# Nanobody mutations against an ABM domain-containing protein

The target was an ABM domain-containing protein from Gammaproteobacteria: MIIVKGSFPIKEDEQPDALALVQALASASRGERGCLAYEVYLQADAPRVIMVWQQWSNLDALEIHFGSEHVGAFLDAIPDMIDGDVTSARFDVSSMDGDPIVEEVGEIVPMVLADNIILH

The starting nanobody, numbered sequentially along its chain, was: QVQLQESGGGLVQAGGSLTLSCAVSGLTLSNYILGWFRQAPGKEREFVAAIISRGGFAYYTDSVKGRFTISRDNAKNTVFLQMNSLKPEDTAVYYCAALPRSKIFYYTEPEEYDYWGQGTQVTVSS

In silico complex, binder last:
Amino acid sequence: MIIVKGSFPIKEDEQPDALALVQALASASRGERGCLAYEVYLQADAPRVIMVWQQWSNLDALEIHFGSEHVGAFLDAIPDMIDGDVTSARFDVSSMDGDPIVEEVGEIVPMVLADNIILH
Amino acid sequence: QVQLQESGGGLVQAGGSLTLSCAVSGLTLSNYILGWFRQAPGKEREFVAAIISRGGFAYYTDSVKGRFTISRDNAKNTVFLQMNSLKPEDTAVYYCAALPRSKIFYYTEPEEYDYWGQGTQVTVSS
């Protein structure tokens, strides 16, 4: 599984139009084979920063996505609305489940941090 | 059928400026990431800069950030590299190259680029 995160700082007066473009991109992308999630977020303290969180089943699906017409249209439209640095990151995930909450089958428990993570 | 033709290379003094151009034919540029690579004698071809969209998203190797600017004109099927504050270490053959947009995460990897120009020599004298 592959996770992609993108952050788009938008010009203050362009935020509604940019959000509409990102939501249209998300809607089209959710229809693609291998798209597990395509989520749009606003940063709570800076709502002009639009974040996109994506989950893809494999690399082939992600490559088809970036080659698609709807991604191309988005990449052609969005640069004029940007005010700041666009950032992105790709994470290759070997397991979606992580450590089991319960060692036995079928039980669901709250997410538990590993023992070496100190919550202070 | 697909052709990338570099121009604008030459001899320039340190601190000087040059603009490289790459004319592209046989490709729809909106489907491609355009990049510049350079190769000094006895060295491997190294990434310099890439651009995904008109005037928007560009990537640079650390040694050229703030000095080089990549741009493209899709109407003219041309990509540009503006090189300012040139240093003797910038001396190399500069290559224009095209990468399918599906390969965006491999933009620094010359082996992933489908199409290459012939190269243009840039020589920076002290």
């Amino acid at each position: 599984m592959i996770i992609v995160k993108g952050s788009f700082p938008i010009k203050e007066d362009e935020q509604p139009d940019a959000l509409a473009l990102v939501q249209a991109l998300a809607s089209a992308s959710r229809g693609e084979r291998g798209c597990l999630a395509y989520e749009v977020y606003l940063q709570a303290d800076a709502p002009r920063v639009i974040m996109v969180w994506q989950q893809w089943s494999n690399l082939d699906a992600l490559e088809i996505h970036f080659g698609s017409e709807h991604v191309g249209a988005f990449l052609d439209a969005i640069p004029d609305m940007i005010d700041g640095d666009v950032t992105s990151a790709r994470f290759d995930v070997s397991s979606m489940d992580g450590d089991p909450i319960v060692e036995e089958v079928g039980e669901i428990v709250p997410m538990v941090l590993a023992d070496n993570i100190i919550l202070h | 059928q697909v052709q990338l033709q570099e121009s604008g290379g030459g001899l320039v003094q340190a601190g000087g400026s040059l603009t490289l151009s790459c004319a592209v034919s046989g490709l729809t540029l909106s489907n491609y990431i355009l990049g510049w690579f350079r190769q000094a004698p006895g060295k491997e071809r190294e990434f310099v800069a890439a651009i995904i969209s008109r005037g928007g998203f560009a990537y640079y190797t650390d040694s050229v950030k703030g000095r080089f600017t990549i741009s493209r004109d899709n109407a003219k099927n041309t990509v540009f590299l503006q090189m300012n504050s040139l240093k003797p270490e910038d001396t190399a053959v500069y290559y224009c190259a095209a990468l399918p947009r599906s390969k965006i995460f491999y933009y620094t990897e010359p082996e992933e680029y489908d199409y290459w120009g012939q190269g243009t020599q840039v020589t920076v004298s002290s």

All structures and binding outcomes here were computed, not measured by experiment.

Round 1. The mutations R101->P and F105->L altered the binder's CDR3. R101 had hydrogen-bonded to the backbone of target F66, G67 and S68, while F105 had rested against target V4, F66 and R90. Carrying both, the nanobody was predicted to be a far weaker binder than the starting design. It could not be placed reliably on the target. Proline cannot supply arginine's hydrogen bonds and leucine offers less surface than phenylalanine, so either loss may have mattered.

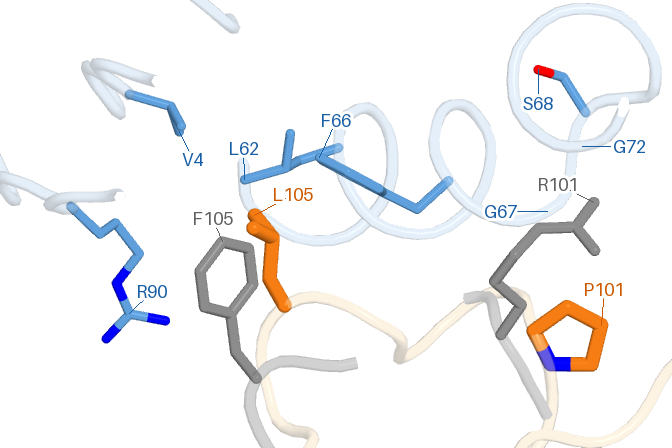
R101->P and F105->L near target V4, F66, G67, S68 and R90, with old side chains gray, new ones orange and target residues blue. Dashes in these pictures mark polar contacts in a single prediction; some don't hold up in repeat predictions, and the text doesn't count them.

Round 2. F57->L in CDR2 was paired with T108->A in CDR3. F57 had lain against target L75, I78, P79 and V86, whereas T108 had made no lasting contact. Predicted binding under these mutations was improved, and both were carried forward. L57 touched only target V86, and A108 remained uninvolved. The reduced contact did not explain the gain, and neither mutation could be credited alone.

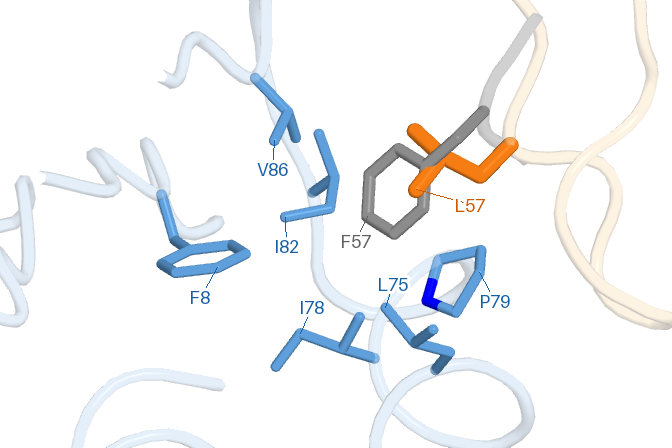
F57->L beside target L75, I78, P79 and V86.

Round 3. L57->M and I104->V changed binder residues that had touched target V86 and F66, respectively. The variant was modelled to bind far worse than the current lead, and no dependable complex emerged. Although both mutations preserved hydrophobic character, flexible methionine or shorter valine may have fitted less closely.

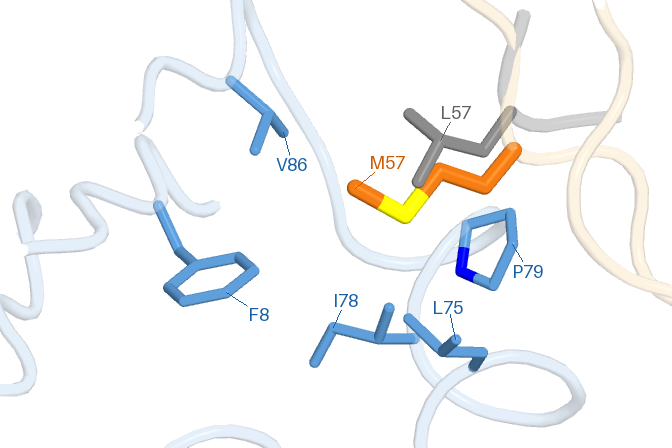
L57->M beside target L75, I78, P79 and V86.

Round 4. G55->A in CDR2 came with the reversion A108->T. G55 had grazed target D76, P79 and D80, while A108 had no regular partner. In this variant, predicted recognition of the target was poorer than in the current lead. A55 pressed against target D76 and P79, and T108 stayed out of contact. The added methyl group may have crowded the target helix, although an indirect effect of T108 remained possible.

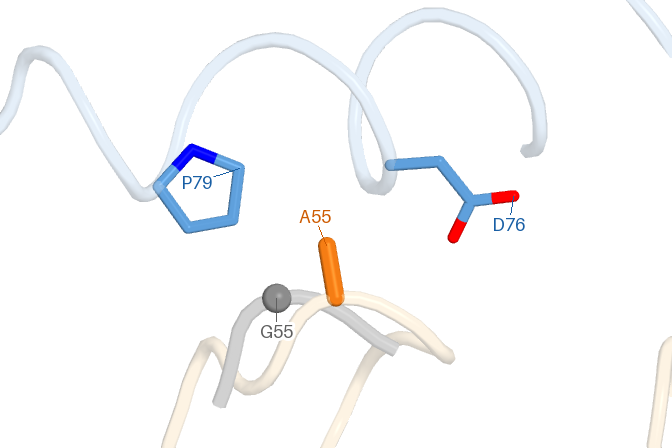
G55->A beside target D76 and P79.

Round 5. S53->L and R54->F made CDR2 more hydrophobic. S53 had touched target L75 and hydrogen-bonded to its backbone, while R54 had held target D76 through a salt bridge and a backbone hydrogen bond. Carrying these mutations, the nanobody was expected to bind far more weakly than the current lead. It settled differently, with L53 against target L75 and F54 against target F8, L75, I78, P79 and V86. Binder S30 gained a hydrogen bond to target D76, but binder Y106 lost one to target R90. The new nonpolar contacts apparently could not replace the original polar ones.

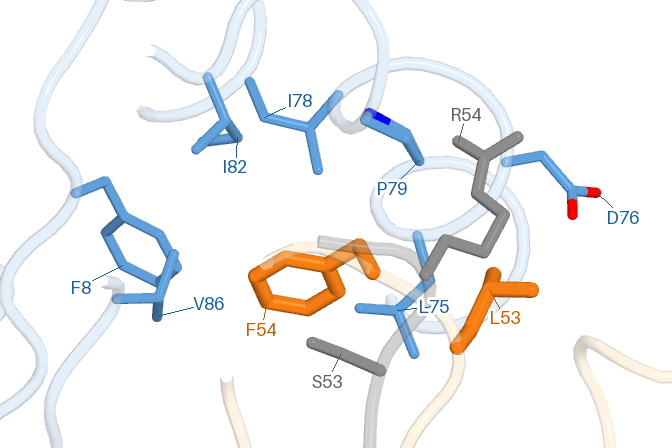
S53->L and R54->F near target F8, L75, D76 and P79, with the old binder overlaid on the new pose.

Round 6. S53->K replaced the serine bonded to target L75, and F105->I replaced the ring lying against target V4, F66, S88 and R90. Computed binding under this pair was severely impaired, and the binder's position was uncertain. Lysine may have been too long for the serine's place, while isoleucine lacked the ring's broad face.

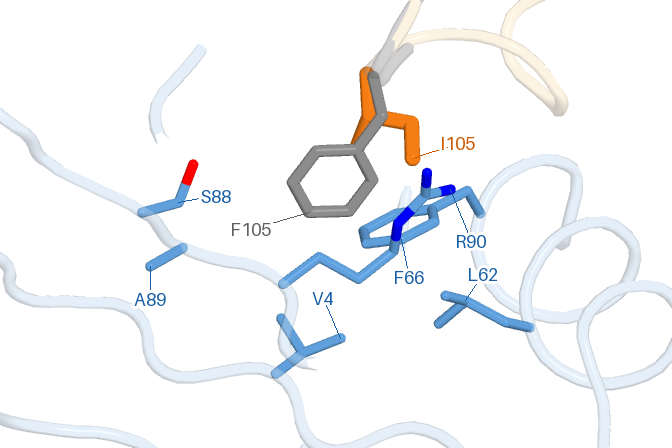
F105->I near target V4, F66, S88 and R90, with the variant overlaid on the earlier pose.

Round 7. I52->N in CDR2 accompanied S102->A in CDR3. I52 had brushed target L75, and S102 had rested against target E63. The variant was predicted to bind far worse than the current lead, with no trustworthy arrangement on the target. Such modest contacts hardly explained the loss, though either residue might have supported its loop's shape.

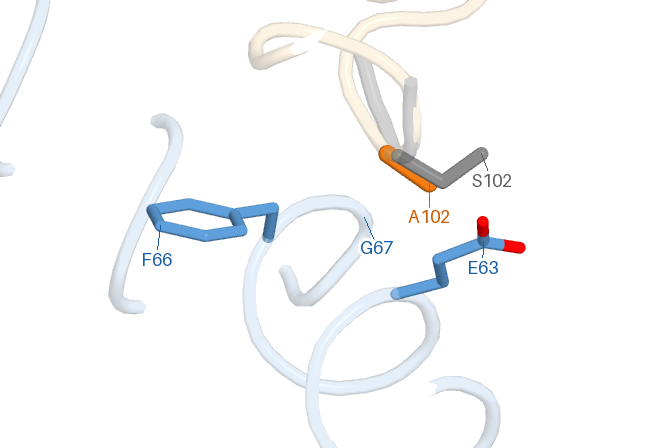
S102->A near target E63, F66 and G67, with the variant overlaid on the earlier pose.

Round 8. R54->L removed the binder's charged partner for target D76, and F105->I again replaced the ring beside target V4, F66, S88 and R90. Modelled recognition of the target was poorer than in the current lead. In a shifted complex, L54 kept the backbone hydrogen bond to target D76 but not the salt bridge. I105 reached only target F66 and R90, and binder Y106 lost its hydrogen bond to the latter. Both mutations probably contributed, although the milder decline suggested that K53 had added to the damage in round 6.

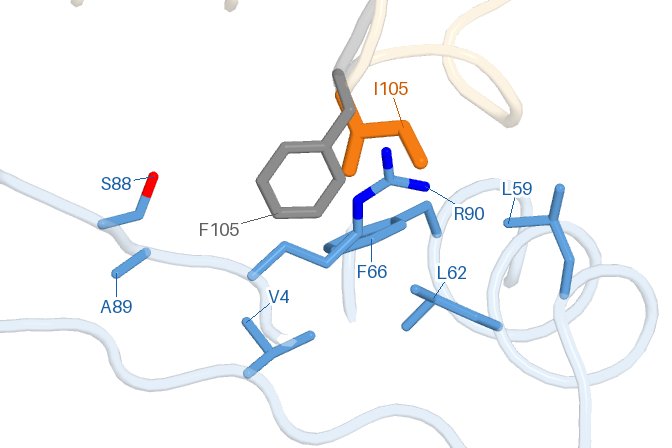
F105->I beside target V4, F66, S88 and R90.

Round 9. R101->K and I104->M were conservative mutations in CDR3. R101 had bonded to the backbone of target F66, G67 and S68 and touched target G72, while I104 had leaned on target F66. Carrying both, the nanobody was predicted to be a far weaker binder than the current lead. No convincing complex formed. Lysine retained the charge, so arginine's spread of hydrogen-bond donors, or isoleucine's branched shape, may have been what counted.

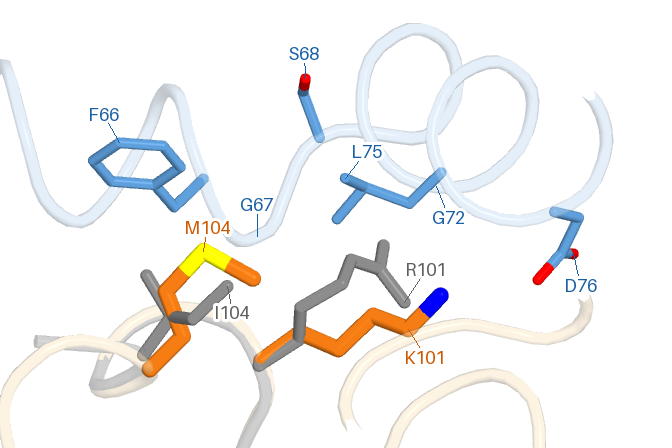
R101->K and I104->M near target F66, G67, S68 and G72, with the variant overlaid on the earlier pose.

Round 10. S53->K and G56->D put charges into CDR2, where S53 had bonded to target L75 and G56 had skimmed target P79. Predicted binding under these mutations was greatly impaired, and the binder's placement was unresolved. The repeated decline with K53 suggested little room there, though D56 may also have been unwelcome beside a nonpolar proline.

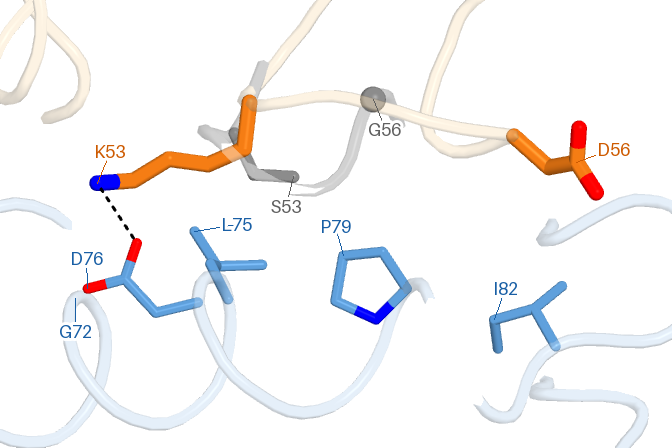
S53->K and G56->D near target L75, D76 and P79.

Round 11. R101->W and E112->L both lay in CDR3. R101 had bonded to the target backbone from F66 to S68, whereas E112 had no persistent contact. The variant was computed to bind far worse than the current lead and could not be positioned with confidence. Tryptophan's bulky ring probably could not reproduce arginine's bonding, although L112 might also have disturbed the loop.

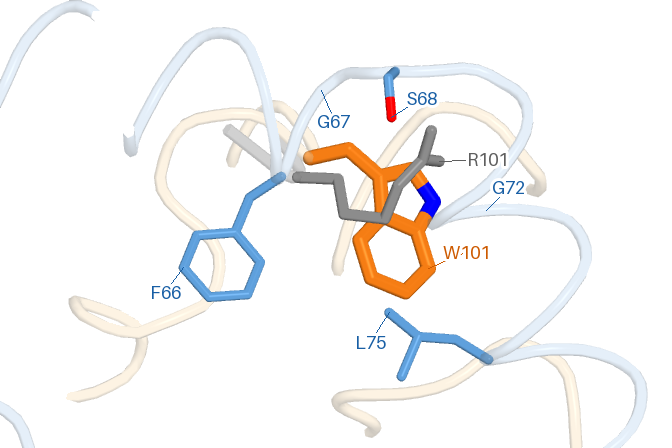
R101->W near target F66, G67 and S68, with the variant overlaid on the earlier pose.

Round 12. Y106->E and Y107->M replaced adjacent CDR3 tyrosines. Y106 had hydrogen-bonded to target R90, and Y107 had only glanced off target H120. Predicted recognition of the target was improved over the current lead, and both mutations were carried forward. The binder shifted, E106 formed a salt bridge with target R90, and binder K103 came against target E63. M107 made no sustained contact. The charge pairing plausibly outweighed E106's proximity to the like-charged target E63, but its contribution was not isolated.

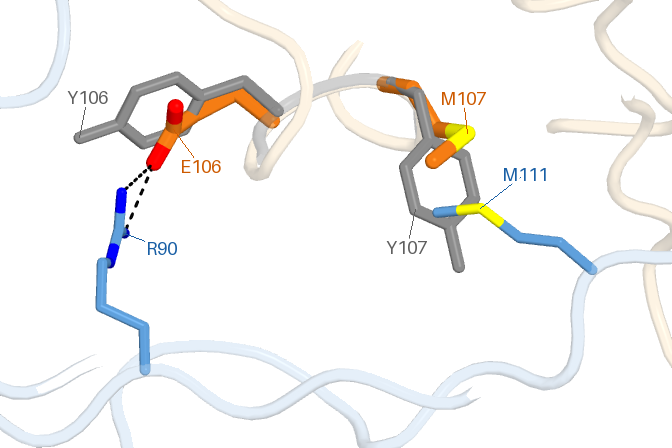
Y106->E and Y107->M near target R90 and M111, with the old binder overlaid on the new pose.

Round 13. N31->R in CDR1 and P110->E in CDR3 changed residues with no consistent target contact. Carrying them, the nanobody was predicted to bind about as well as the current lead, which was retained. The complex shifted and R31 formed a salt bridge with target E69, while E110 found no partner. An exposed salt bridge may barely have repaid the cost of displacing water.

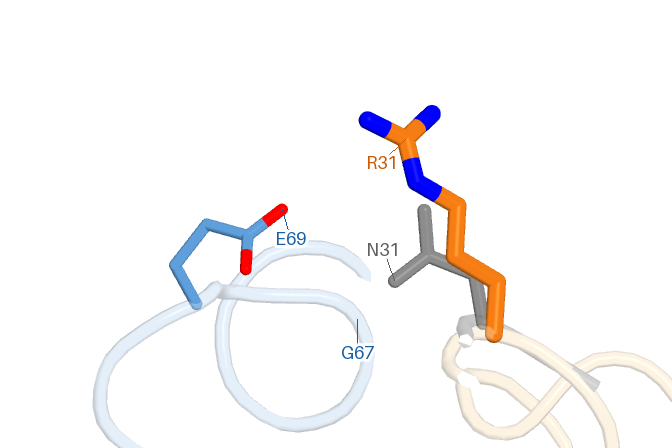
N31->R beside target G67 and E69.

Round 14. G55->S came with the reversion E106->Y. G55 had lightly touched target D76 and P79, and E106 had paired with target R90 near target E63. Modelled binding under these mutations was sharply impaired. Y106 hydrogen-bonded to target R90 again, but CDR2 moved: S55 met target L75, S53 lost hold of it, and R54 gave up its backbone bond to target D76 while engaging target E69 and G72. Both the displaced loop and the lost salt bridge at position 106 could have contributed.

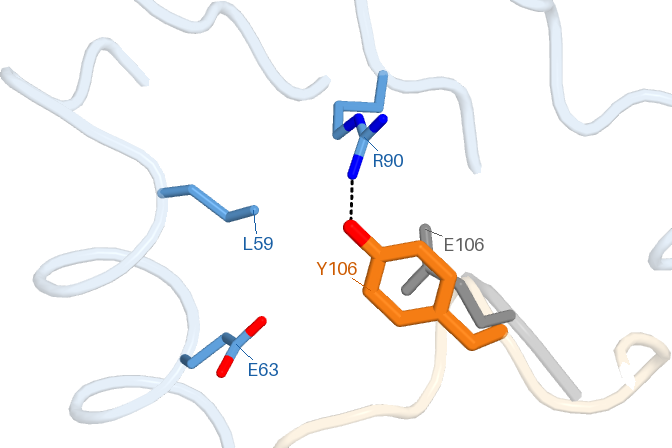
E106->Y near target E63 and R90, with the old binder overlaid on the new pose.

Round 15. N31->K changed a CDR1 residue with no regular contact, and G55->S again replaced the glycine skirting target D76 and P79. The variant was expected to bind far worse than the current lead, and no reliable complex was found. Since position 31 had tolerated arginine, S55 was the likelier cause, perhaps through crowding or restriction of the backbone.

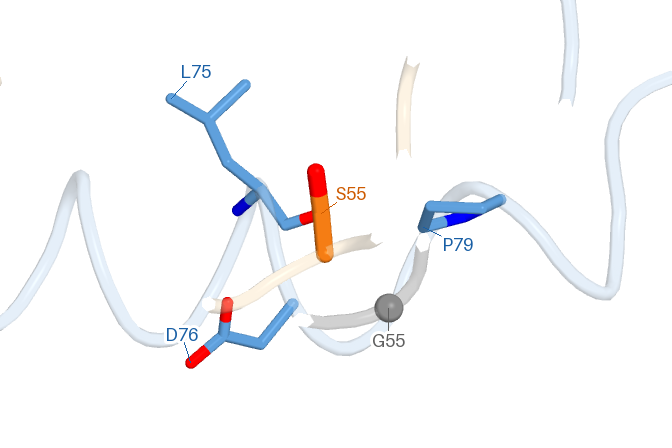
G55->S near target L75, D76 and P79, with the variant overlaid on the earlier pose.

Round 16. G55->P and Y59->F altered CDR2, where G55 had brushed target D76 and P79 and Y59 had no stable contact. Computed recognition of the target was poorer than in the current lead. P55 grazed target P79, and F59 grazed target V86 and P110. As the binder moved, its I52 and R101 met target L75, but R54 lost its backbone bond to target D76. Proline's rigidity may have distorted the loop.

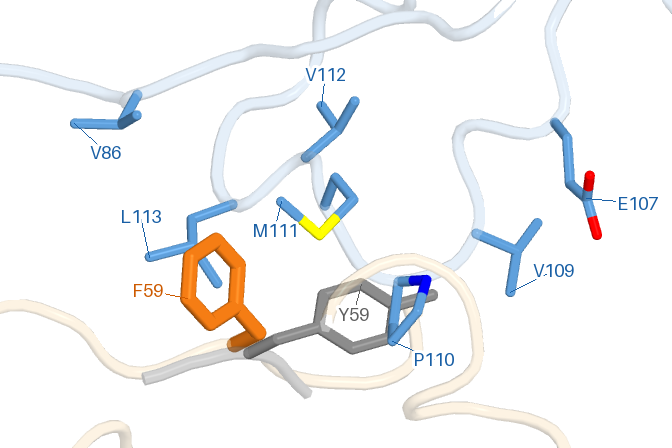
Y59->F near target V86 and P110.

Round 17. R101->V and S102->L replaced the CDR3 arginine bonded to target F66, G67 and S68 and the serine resting on target E63. Carrying both, the nanobody was modelled as a far weaker binder than the current lead. Its placement was unreliable. Valine could not offer arginine's hydrogen bonds, and leucine probably suited the acidic neighbour poorly.

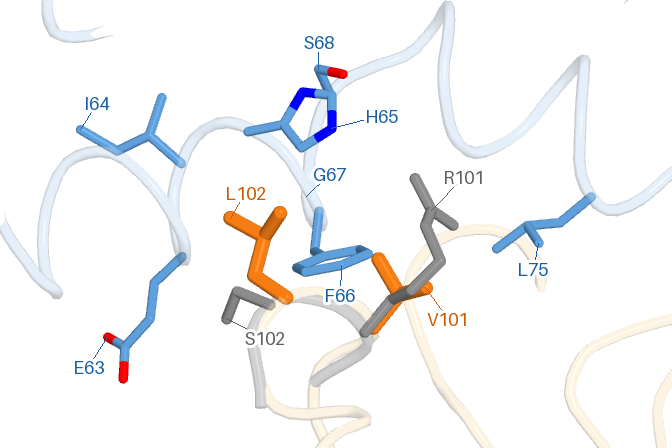
R101->V and S102->L near target E63, F66, G67 and S68, with the variant overlaid on the earlier pose.

Round 18. G56->E and Y59->W enlarged CDR2 residues, of which G56 had skimmed target P79 and Y59 had lacked a steady partner. Predicted binding under this pair was greatly impaired. E56 remained marginal to target P79, while W59 reached target I117 and binder I52 met target L75. In the shifted complex, binder S53 lost target L75 and R54 lost its backbone bond to target D76. The added bulk seemed to have drawn CDR2 off its anchors.

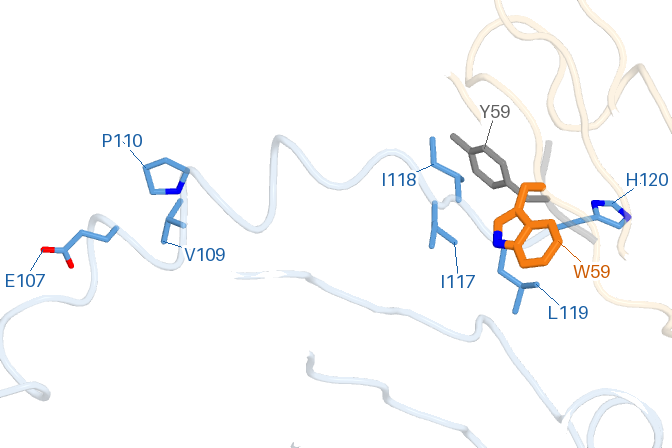
Y59->W near target P110, I117 and L119.

The best design came from round 12. It carried F57->L, T108->A, Y106->E and Y107->M and was predicted to bind far better than the starting nanobody, with a confidently modelled interface.

Its sequence was: QVQLQESGGGLVQAGGSLTLSCAVSGLTLSNYILGWFRQAPGKEREFVAAIISRGGLAYYTDSVKGRFTISRDNAKNTVFLQMNSLKPEDTAVYYCAALPRSKIFEMAEPEEYDYWGQGTQVTVSS

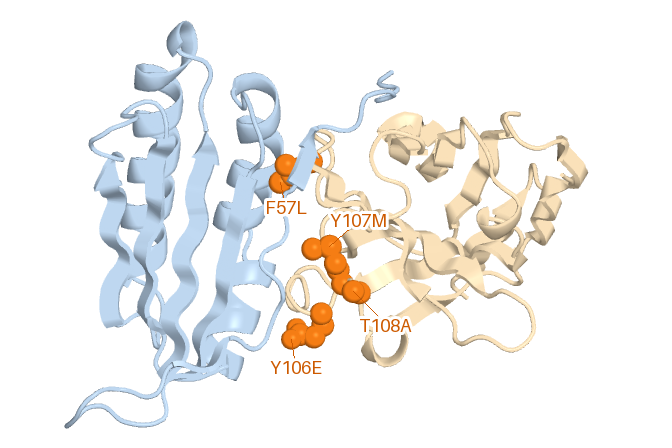
The final complex, with the target pale blue, the binder pale orange and side chains differing from the start shown as orange spheres.

Because mutations came in pairs, individual preferences remained inferences. In CDR2, the predictions favored a small hydrogen-bonding S53 against target L75, a positive R54 at target D76, glycines at 55 and 56, and an aliphatic L57, which finally lay against target P79. In CDR3, they favored R101 for the target backbone from F66 to S68, with a small S102 and a positive K103 at target E63. They also favored a branched I104 on target F66, an aromatic F105 against target V4, F66 and S88 to R90, and an acidic E106 paired with target R90.

The predictions argued against replacing binder R101 even with lysine, trading F105 for an aliphatic residue, or enlarging positions 53, 55 and 56. Above all, they disfavored gaining new contacts at the expense of the bonds to target L75 and D76.